# Reading the interface between a minibinder and a DinB family protein

The starting design is a helical minibinder of 74 residues, modelled against a bacterial DinB family protein.

Target sequence: MCALYGLEEQMTGRLQLLEELKRISENCCRLVSLAGAEHLDYRPQDNMRSLRELGNHLAQIPAIDLTILKGAKENEVQAAERELDRPDPAGWCEVLREGQQELHRYMERLSLDEYENNSGTAFYGRTQTHAQWLLEIITHMYHHRAQFFMYLKLNGYDVSTRTLYQ

Starting binder sequence: GLKEAMIEILERFIQKVSSLPIKAMAEVALDMAENFNKTNKQMEKIMDAVNEVAGDEFKEFKKEFEEALKKDEQ

Co-folded model of the target and the binder:
């Protein structure tokens, strides 16, 4: 009884979020691939990421946030970011796909109890369950997808809601 | 000024919106408004992007921004 309910609930809730993670990752790959080389050094202001830095940051979210929830220290995260840095959108898409697949496998393998009740603590002090972490990672991607979209709009790209459709 | 009006409008919209993708767009616009100085054209582009993504939910907020822009340019 409990095992059957837990498995069924795991398949509906977690699976829905993992499908959304896949969908937003594919969408982000399409979006970042629109960036022309001539705009990669563009910044809205000096204190904001360049388009290249933003593309790398967005692409790295699944891999890096997984590393953080698993307990990586700040210096280990910084090293991973350097290792995953790529010069162009094709490289960003590779990093994003690989990170998304790794995060998917990690979350999928958790028992229901581990997914719902075990927590990861980030080096910056936040403690969340795995279920909360998965939603947080997806929300993090929504945020930076919106930034990337906005950077393109500000540079006159013809992007629209069609670009963001699934 | 126009910047302050834009910030106030976006803050109110963010409190109302429930869609996570739309909320993310509005939050990005707010961050940019707080960091942008100088051009009404850039602020207008940012608000146009929110309006396009948010659709009908942002319609009255966009109208408030257009009125603020009109007053600022008089």
């Amino acid at each position: 009884m409990c095992a059957l309910y837990g498995l069924e609930e795991q398949m509906t809730g977690r699976l829905q979020l993992l499908e959304e993670l896949k969908r937003i990752s594919e969408n982000c790959c399409r979006l970042v691939s629109l960036a022309g080389a001539e705009h990669l050094d563009y910044r809205p202001q000096d204190n904001m990421r360049s388009l290249r830095e933003l593309g790398n940051h967005l692409a790295q979210i699944p891999a890096i946030d997984l590393t953080i929830l698993k307990g990586a220290k700040e210096n280990e995260v910084q090293a991973a970011e350097r290792e995953l840095d790529r010069p162009d959108p094709a490289g960003w898409c590779e990093v994003l796909r690989e990170g998304q697949q790794e995060l998917h496998r990690y979350m999928e393998r958790l028992s229901l109890d581990e997914y719902e009740n075990n927590s990861g603590t980030a080096f910056y002090g936040r403690t969340q369950t795995h279920a909360q972490w998965l939603l947080e990672i997806i929300t993090h991607m929504y945020h930076h997808r919106a930034q990337f979209f906005m950077y393109l709009k500000l540079n006159g790209y013809d992007v629209s809601t069609r670009t963001l459709y699934q | 000024g126009l910047k302050e009006a834009m910030i106030e409008i976006l803050e109110r919209f963010i409190q109302k919106v429930s869609s996570l993708p739309i909320k993310a767009m509005a939050e990005v616009a707010l961050d940019m408004a707080e960091n942008f100085n100088k051009t009404n054209k850039q602020m207008e582009k940012i608000m146009d992007a929110v309006n396009e993504v948010a659709g009908d939910e942002f319609k009255e907020f966009k109208k408030e921004f257009e009125e603020a822009l009109k007053k600022d340019e008089q």

The binder lays helices 2 and 3 across a mostly helical surface. Along helix 2, L20, P21 and A24 gather around target Y142, while M25, V28 and M32 cover a largely nonpolar patch around target A146 and M150. Binder N35 and F36 reach the target loop carrying P44 and Q45. From helix 3, I46 and A49 meet target M150, and E52 forms a salt bridge with target K153.

All structures and outcomes here come from computation, not from experiment. Each trial alters the baseline, meaning the best design so far.

## Trial 1: M32L and E60D

Binder M32 lies against target M150, Y151 and L154, while E60, on helix 4, has no lasting contact. Note that this pair of swaps improves predicted affinity, so both enter the baseline.

L32 touches target M48 and M150, and binder V53 gains contact with target Y165. Leucine is less flexible than methionine and may settle more readily here. Its location makes it the likelier contributor, but neither swap is tested alone.

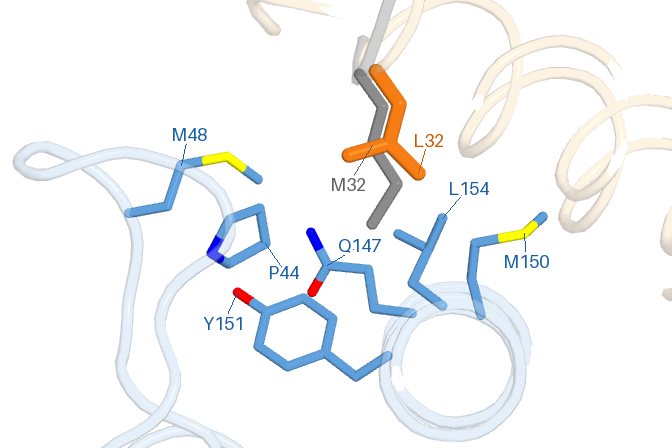
M32L near target M48, M150, Y151 and L154, with the old side chain gray, the new one orange and target residues blue. Each close-up shows one of several predicted models, with close polar atoms joined by dashes; the text goes by what most predictions agree on, which may be fewer bonds.

## Trial 2: I46Q

Binder I46, on helix 3, rests against target M150 and L154. Judged against the baseline, the predicted effect of I46Q is a large reduction in binding.

The binder can no longer be placed reliably. Glutamine probably fares poorly because these nonpolar side chains offer its amide little to replace hydrogen bonds with water.

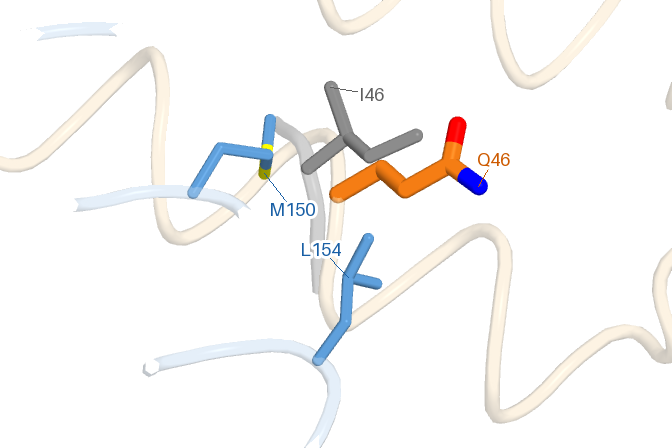
I46Q beside target M150 and L154.

## Trial 3: F36M

F36, in the binder loop after helix 2, leans on target P44 and Q45. If F36M were made, binding would probably be about the same, so the baseline keeps F36.

M36 holds the same partners. Elsewhere, binder A49 gains target K153 and binder E52 loses target T161. A flexible nonpolar chain appears able to stand in for the ring.

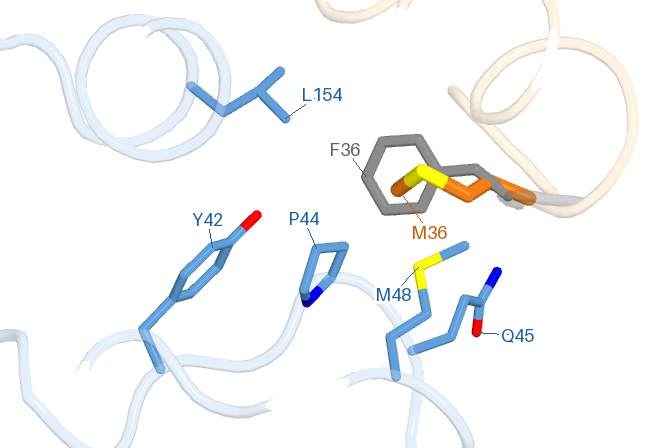
F36M beside target P44 and Q45.

## Trial 4: V28F and E52M

Binder V28 nestles among target H143, A146 and Q147, while E52 pairs with target K153 and touches S160 and T161. The computed effect of these swaps on binding is strongly negative.

No dependable arrangement of the complex emerges. Phenylalanine may crowd the target helix, and methionine cannot form a salt bridge, but this trial cannot separate those costs.

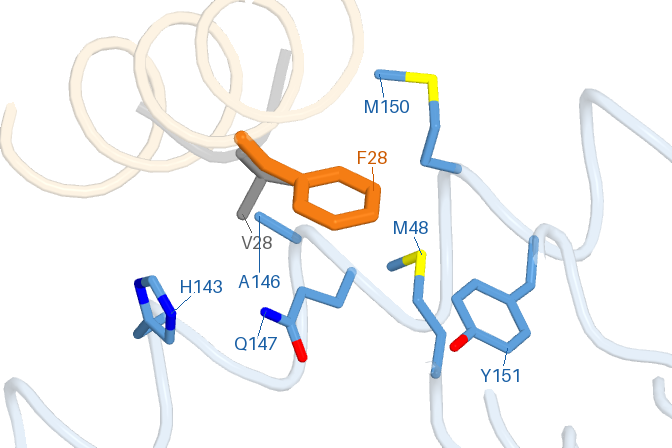
V28F among target H143, A146, Q147 and M150.

## Trial 5: V28T and F36D

Binder V28 faces target H143, A146 and Q147, and F36 covers target P44 and Q45. As far as predicted binding goes, the pair is highly detrimental.

T28 touches target A146, Q147 and M150, D36 has no steady partner, and binder E52 loses target T161. Threonine is close to valine in shape, so added polarity at 28, the lost loop contact, or both may be responsible.

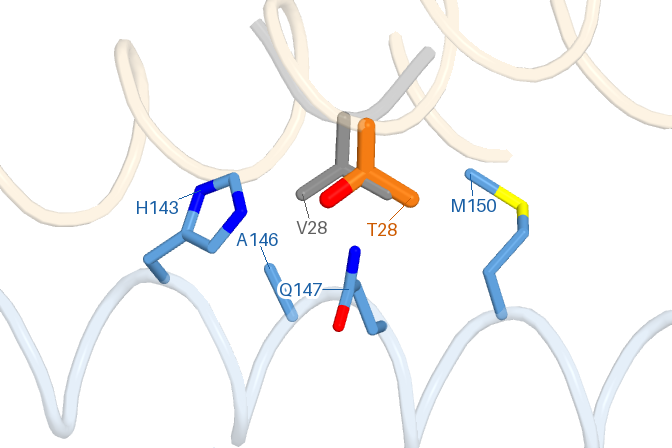
V28T with target H143, A146, Q147 and M150.

## Trial 6: P21E and V28D

Binder P21 sits against target Y142, and V28 against target H143, A146 and Q147. With both swaps, modelled affinity falls far below the baseline.

The binder's position becomes uncertain. Each swap puts a carboxylate where a nonpolar side chain met the target, and stripping water from a charge is costly, so either could explain the drop.

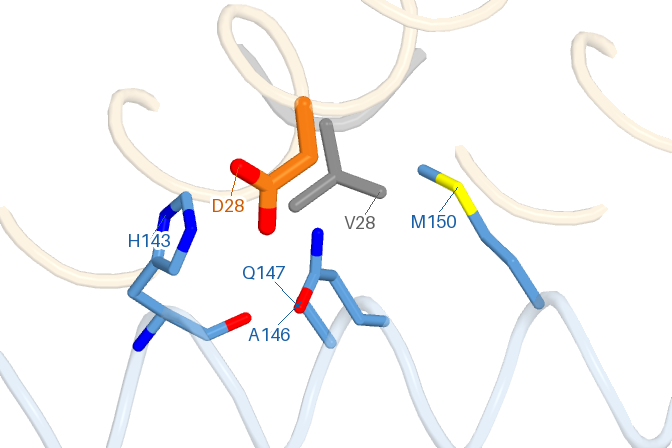
V28D facing target H143, A146, Q147 and M150.

## Trial 7: A24L

Binder A24, on helix 2, presents its methyl group to target Y142. Note that A24L greatly weakens predicted affinity.

L24 reaches target Y142 and H143, but binder L20, E52 and V53 lose target Y142, T161 and Y165, respectively. The larger side chain probably acts as a wedge, gaining contact locally while disturbing the wider fit.

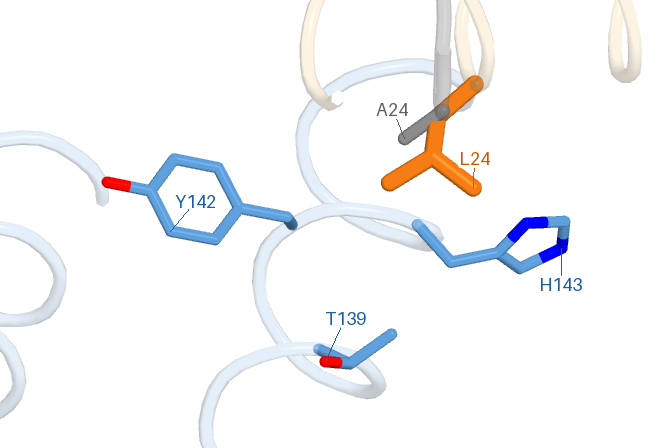
A24L near target T139, Y142 and H143.

## Trial 8: D31V

Binder D31, on helix 2, only grazes target M48. Compared with the baseline, the expected effect of D31V is a reduction in binding.

V31 finds no regular partner. Binder A49 gains target F149 and K153, while binder V53 loses target Y165. These contacts do not clearly explain the result, though a polar residue may simply suit this edge better.

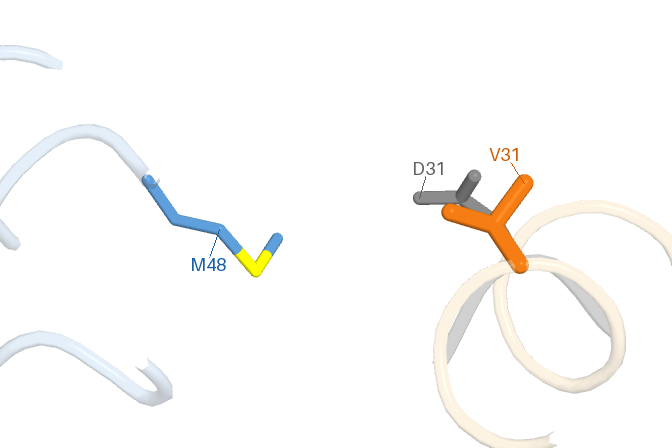
D31V beside target M48.

## Trial 9: V28F

Binder V28, tucked against target H143, A146 and Q147, now changes alone. If V28F were made, binding would probably be severely compromised.

The model finds no convincing placement, so this swap suffices for a loss like that in trial 4. The likely reason is that a space fitting valine cannot hold an aromatic ring.

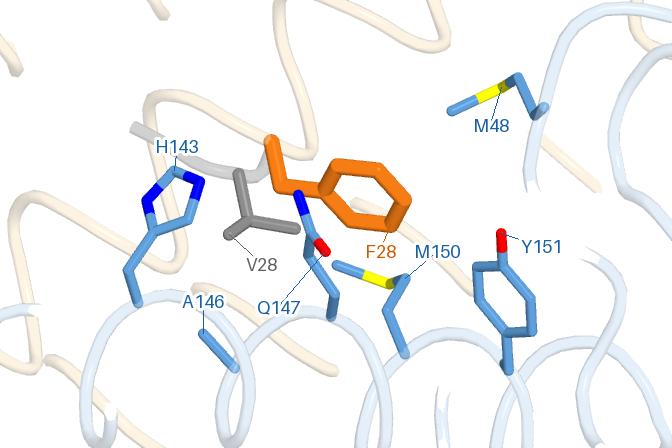
V28F near target H143, A146, Q147 and Y151.

## Trial 10: M25N and K45I

Binder M25 lies over target A146 and F149, while K45, on helix 3, brushes target K153 and L154. The predicted effect of the pair on binding is sharply negative.

The binder shifts. N25 retains only target A146, I45 meets target K153, and binder I46 and E52 lose target L154 and T161, respectively. A short amide at 25 may leave the nonpolar patch poorly covered, although this trial alone cannot assign blame.

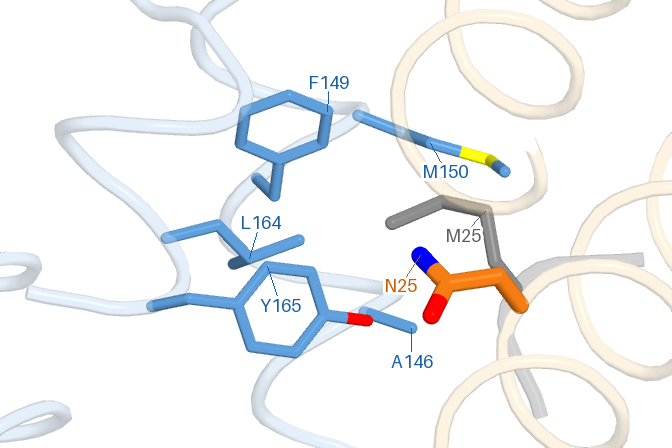
M25N near target A146, F149 and M150.

## Trial 11: A49W

Binder A49, on helix 3, touches target M150. For binding to the target, A49W is predicted to be very detrimental.

W49 spreads over target M150, K153 and L154, and binder I46 loses both M150 and L154. Binder M25 gains target M150, and the F36 backbone hydrogen-bonds to target Q45. Despite those gains, tryptophan seems to displace a neighbour that fitted better.

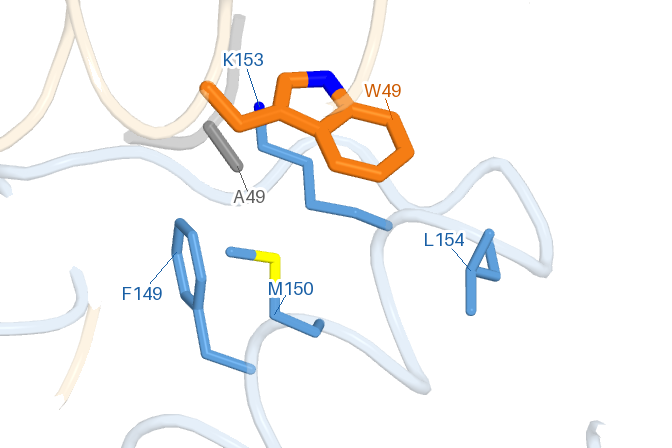
A49W with target F149, M150, K153 and L154.

## Trial 12: L32F and V53M

Binder L32 contacts target M48 and M150, and V53, on helix 3, contacts target F149 and Y165. This variant's computed affinity roughly matches the baseline, and neither swap is kept.

F32 adds target Y151 and L154. M53 trades target F149 for L164 and makes a backbone hydrogen bond to Y165. Binder E52, however, leaves target S160 and T161, so gains and losses may cancel.

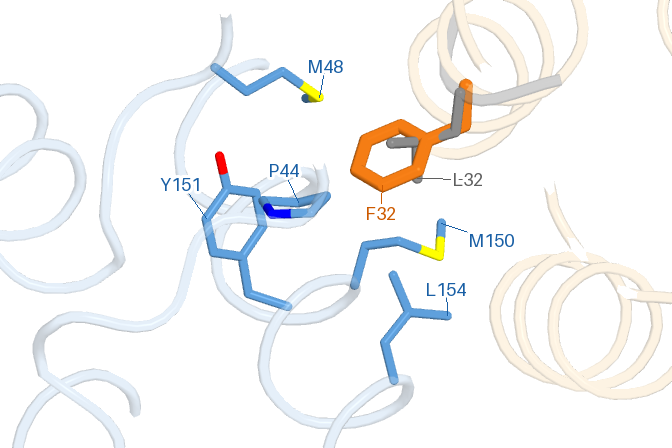
L32F among target M48, M150, Y151 and L154.

## Trial 13: L20I

Binder L20, on helix 2, rests on target Y142. Note that L20I leaves predicted affinity essentially as it is, so L20 stays.

I20 keeps target Y142 and adds T139, with some contacts reshuffled along binder helix 3. The two isomers appear to offer the tyrosine a similarly suitable nonpolar surface.

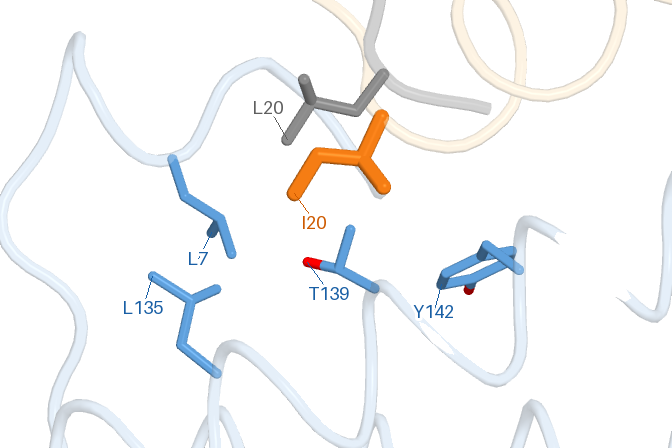
L20I near target L135, T139 and Y142.

## Trial 14: K45A and E52R

Binder K45 skims target K153 and L154, while E52 bridges to K153 and touches target S160 and T161. Against the baseline, the modelled effect is a large reduction in binding.

A45 remains marginal, and R52 puts a positive charge close to target K153. Repulsion is a plausible cause, even though binder D48 now pairs with that lysine, but K45A could also contribute.

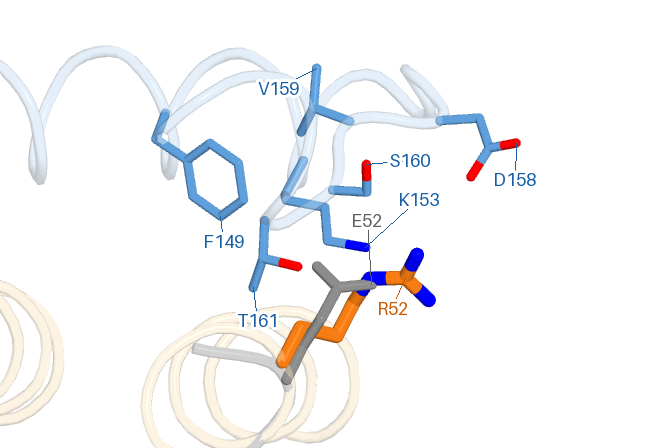
E52R near target K153, S160 and T161.

## Trial 15: I22P

Binder I22, on helix 2, makes only glancing contact with target Y165. If I22P were made, binding would be expected to suffer greatly.

No trustworthy bound structure results. Proline lacks a backbone amide hydrogen and restricts the chain, so placing another directly after P21 may distort this part of the binding helix.

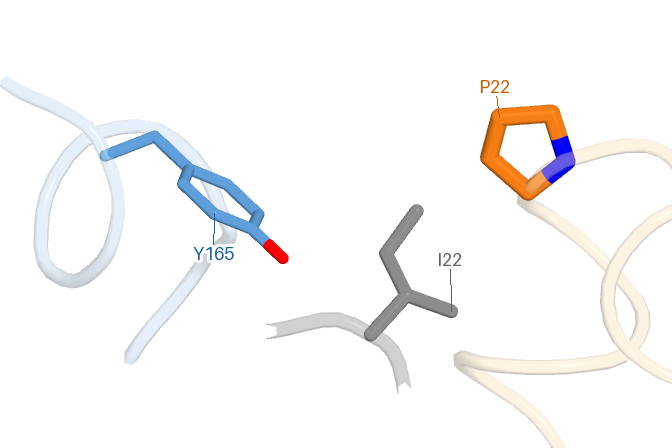
I22P near target Y165, with the variant laid onto the earlier design's pose.

## Trial 16: V28N

Binder V28 fills the space by target H143, A146 and Q147. The predicted effect of V28N on binding is strongly negative.

N28 still touches target A146 and Q147 and forms a hydrogen bond to the backbone of H143. That bond apparently does not repay the cost of burying a polar amide in valine's place.

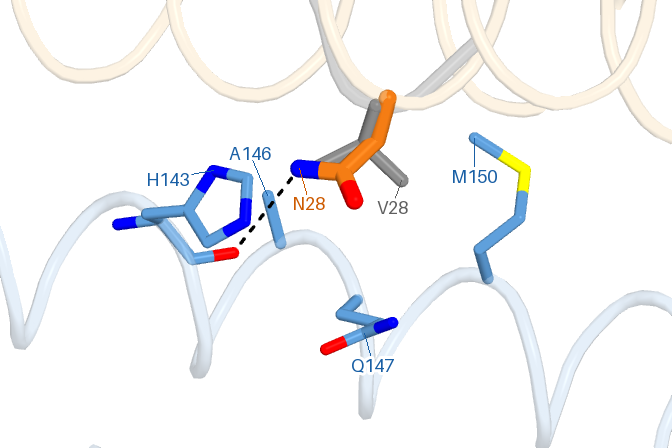
V28N among target H143, A146, Q147 and M150.

## Trial 17: D31W and E52Q

Binder D31 lies at the fringe of target M48, and E52 pairs with target K153 beside S160 and T161. As far as computed binding goes, these swaps are detrimental.

W31 settles onto target M48, which binder L32 loses, and Q52 hydrogen-bonds to target K153. Giving up the charge pair may account for the decline, though the tryptophan could share responsibility.

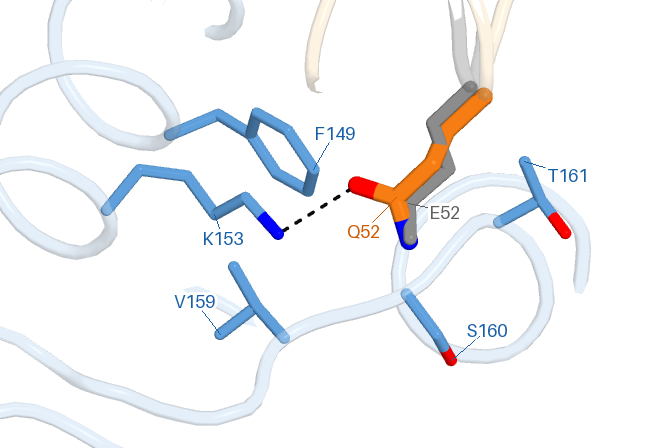
E52Q beside target K153, S160 and T161.

## Trial 18: K45I

Binder K45 lightly touches target K153 and L154. With K45I alone, predicted affinity rises above the baseline, and the swap is carried forward.

I45 rests against target K153. Binder M25 gains target M150, binder Q42 gains target L154, and the N37 backbone hydrogen-bonds to target Q45, while binder L32 loses target M48. Isoleucine probably removes repulsion between the lysines and suits the hydrocarbon stem of K153. This also points to M25N as the main liability in trial 10.

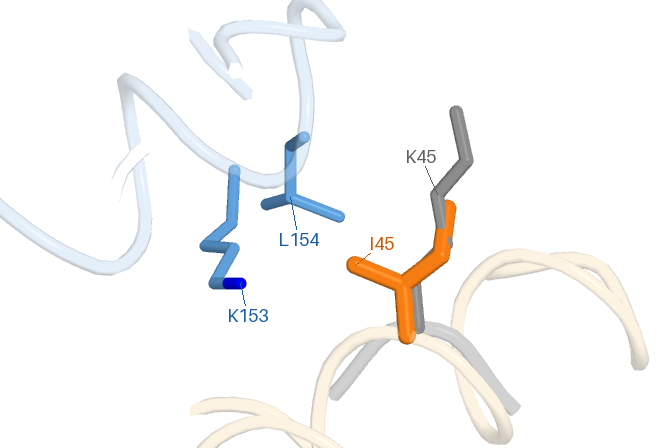
K45I beside target K153 and L154.

## Trial 19: V28N and N35L

In this baseline, binder V28 touches target H143, A146, Q147 and M150, and N35 makes a backbone hydrogen bond to target Q45. Note that the pair greatly weakens predicted affinity.

N28 again bonds to the backbone of target H143. L35 scarcely reaches target Q45, and binder N37 loses its bond there. Given trial 16, V28N could explain much of the loss, leaving the share of N35L unknown.

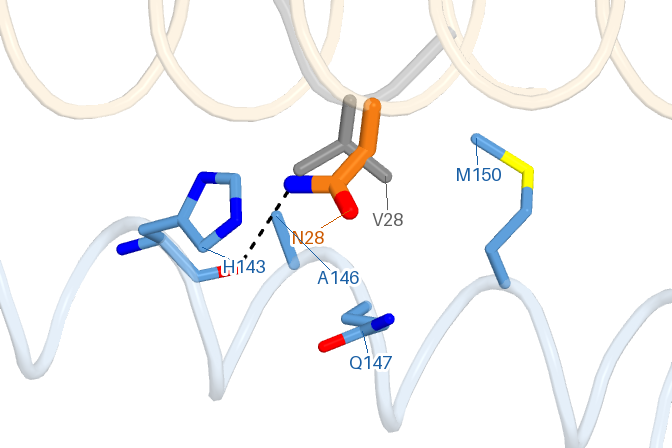
V28N with target H143, A146, Q147 and M150.

## The best design and what this target favors

The best design carries M32L, K45I and E60D, and its predicted binding is far better than that of the start.

Final binder sequence: GLKEAMIEILERFIQKVSSLPIKAMAEVALDLAENFNKTNKQMEIIMDAVNEVAGDEFKDFKKEFEEALKKDEQ

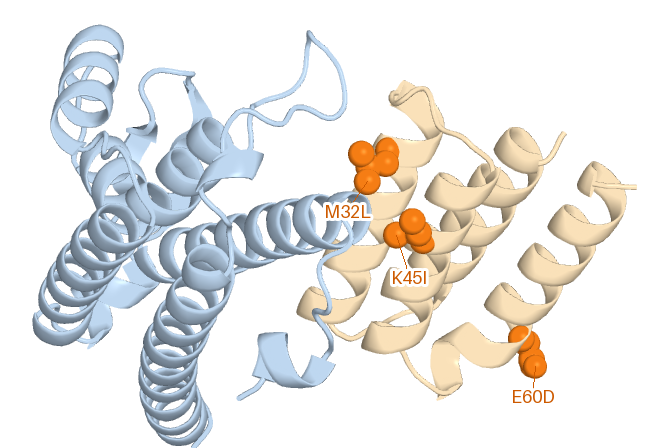
The whole final complex, with the target pale blue, the binder pale orange and side chains that differ from the start as orange spheres.

The predictions favor a closely fitted nonpolar face on binder helices 2 and 3, covering the target from Y142 to L154. Binder M25, V28 and I46 appear to carry its centre. Position 28 prefers compact valine to a ring or an amide, and positions 24 and 49 prefer alanine to the bulky replacements tried. Leucine serves at 32, with some apparent room for other nonpolar side chains there and at 20 and 36.

Around target K153, the predictions favor isoleucine at binder position 45 and, less certainly, glutamate at 52, which changes only in paired swaps. They also favor keeping binder D31 at the edge. They disfavor polar groups in the nonpolar centre, positive charge near target K153, proline at binder position 22, and extra bulk that wins contacts at its neighbours' expense.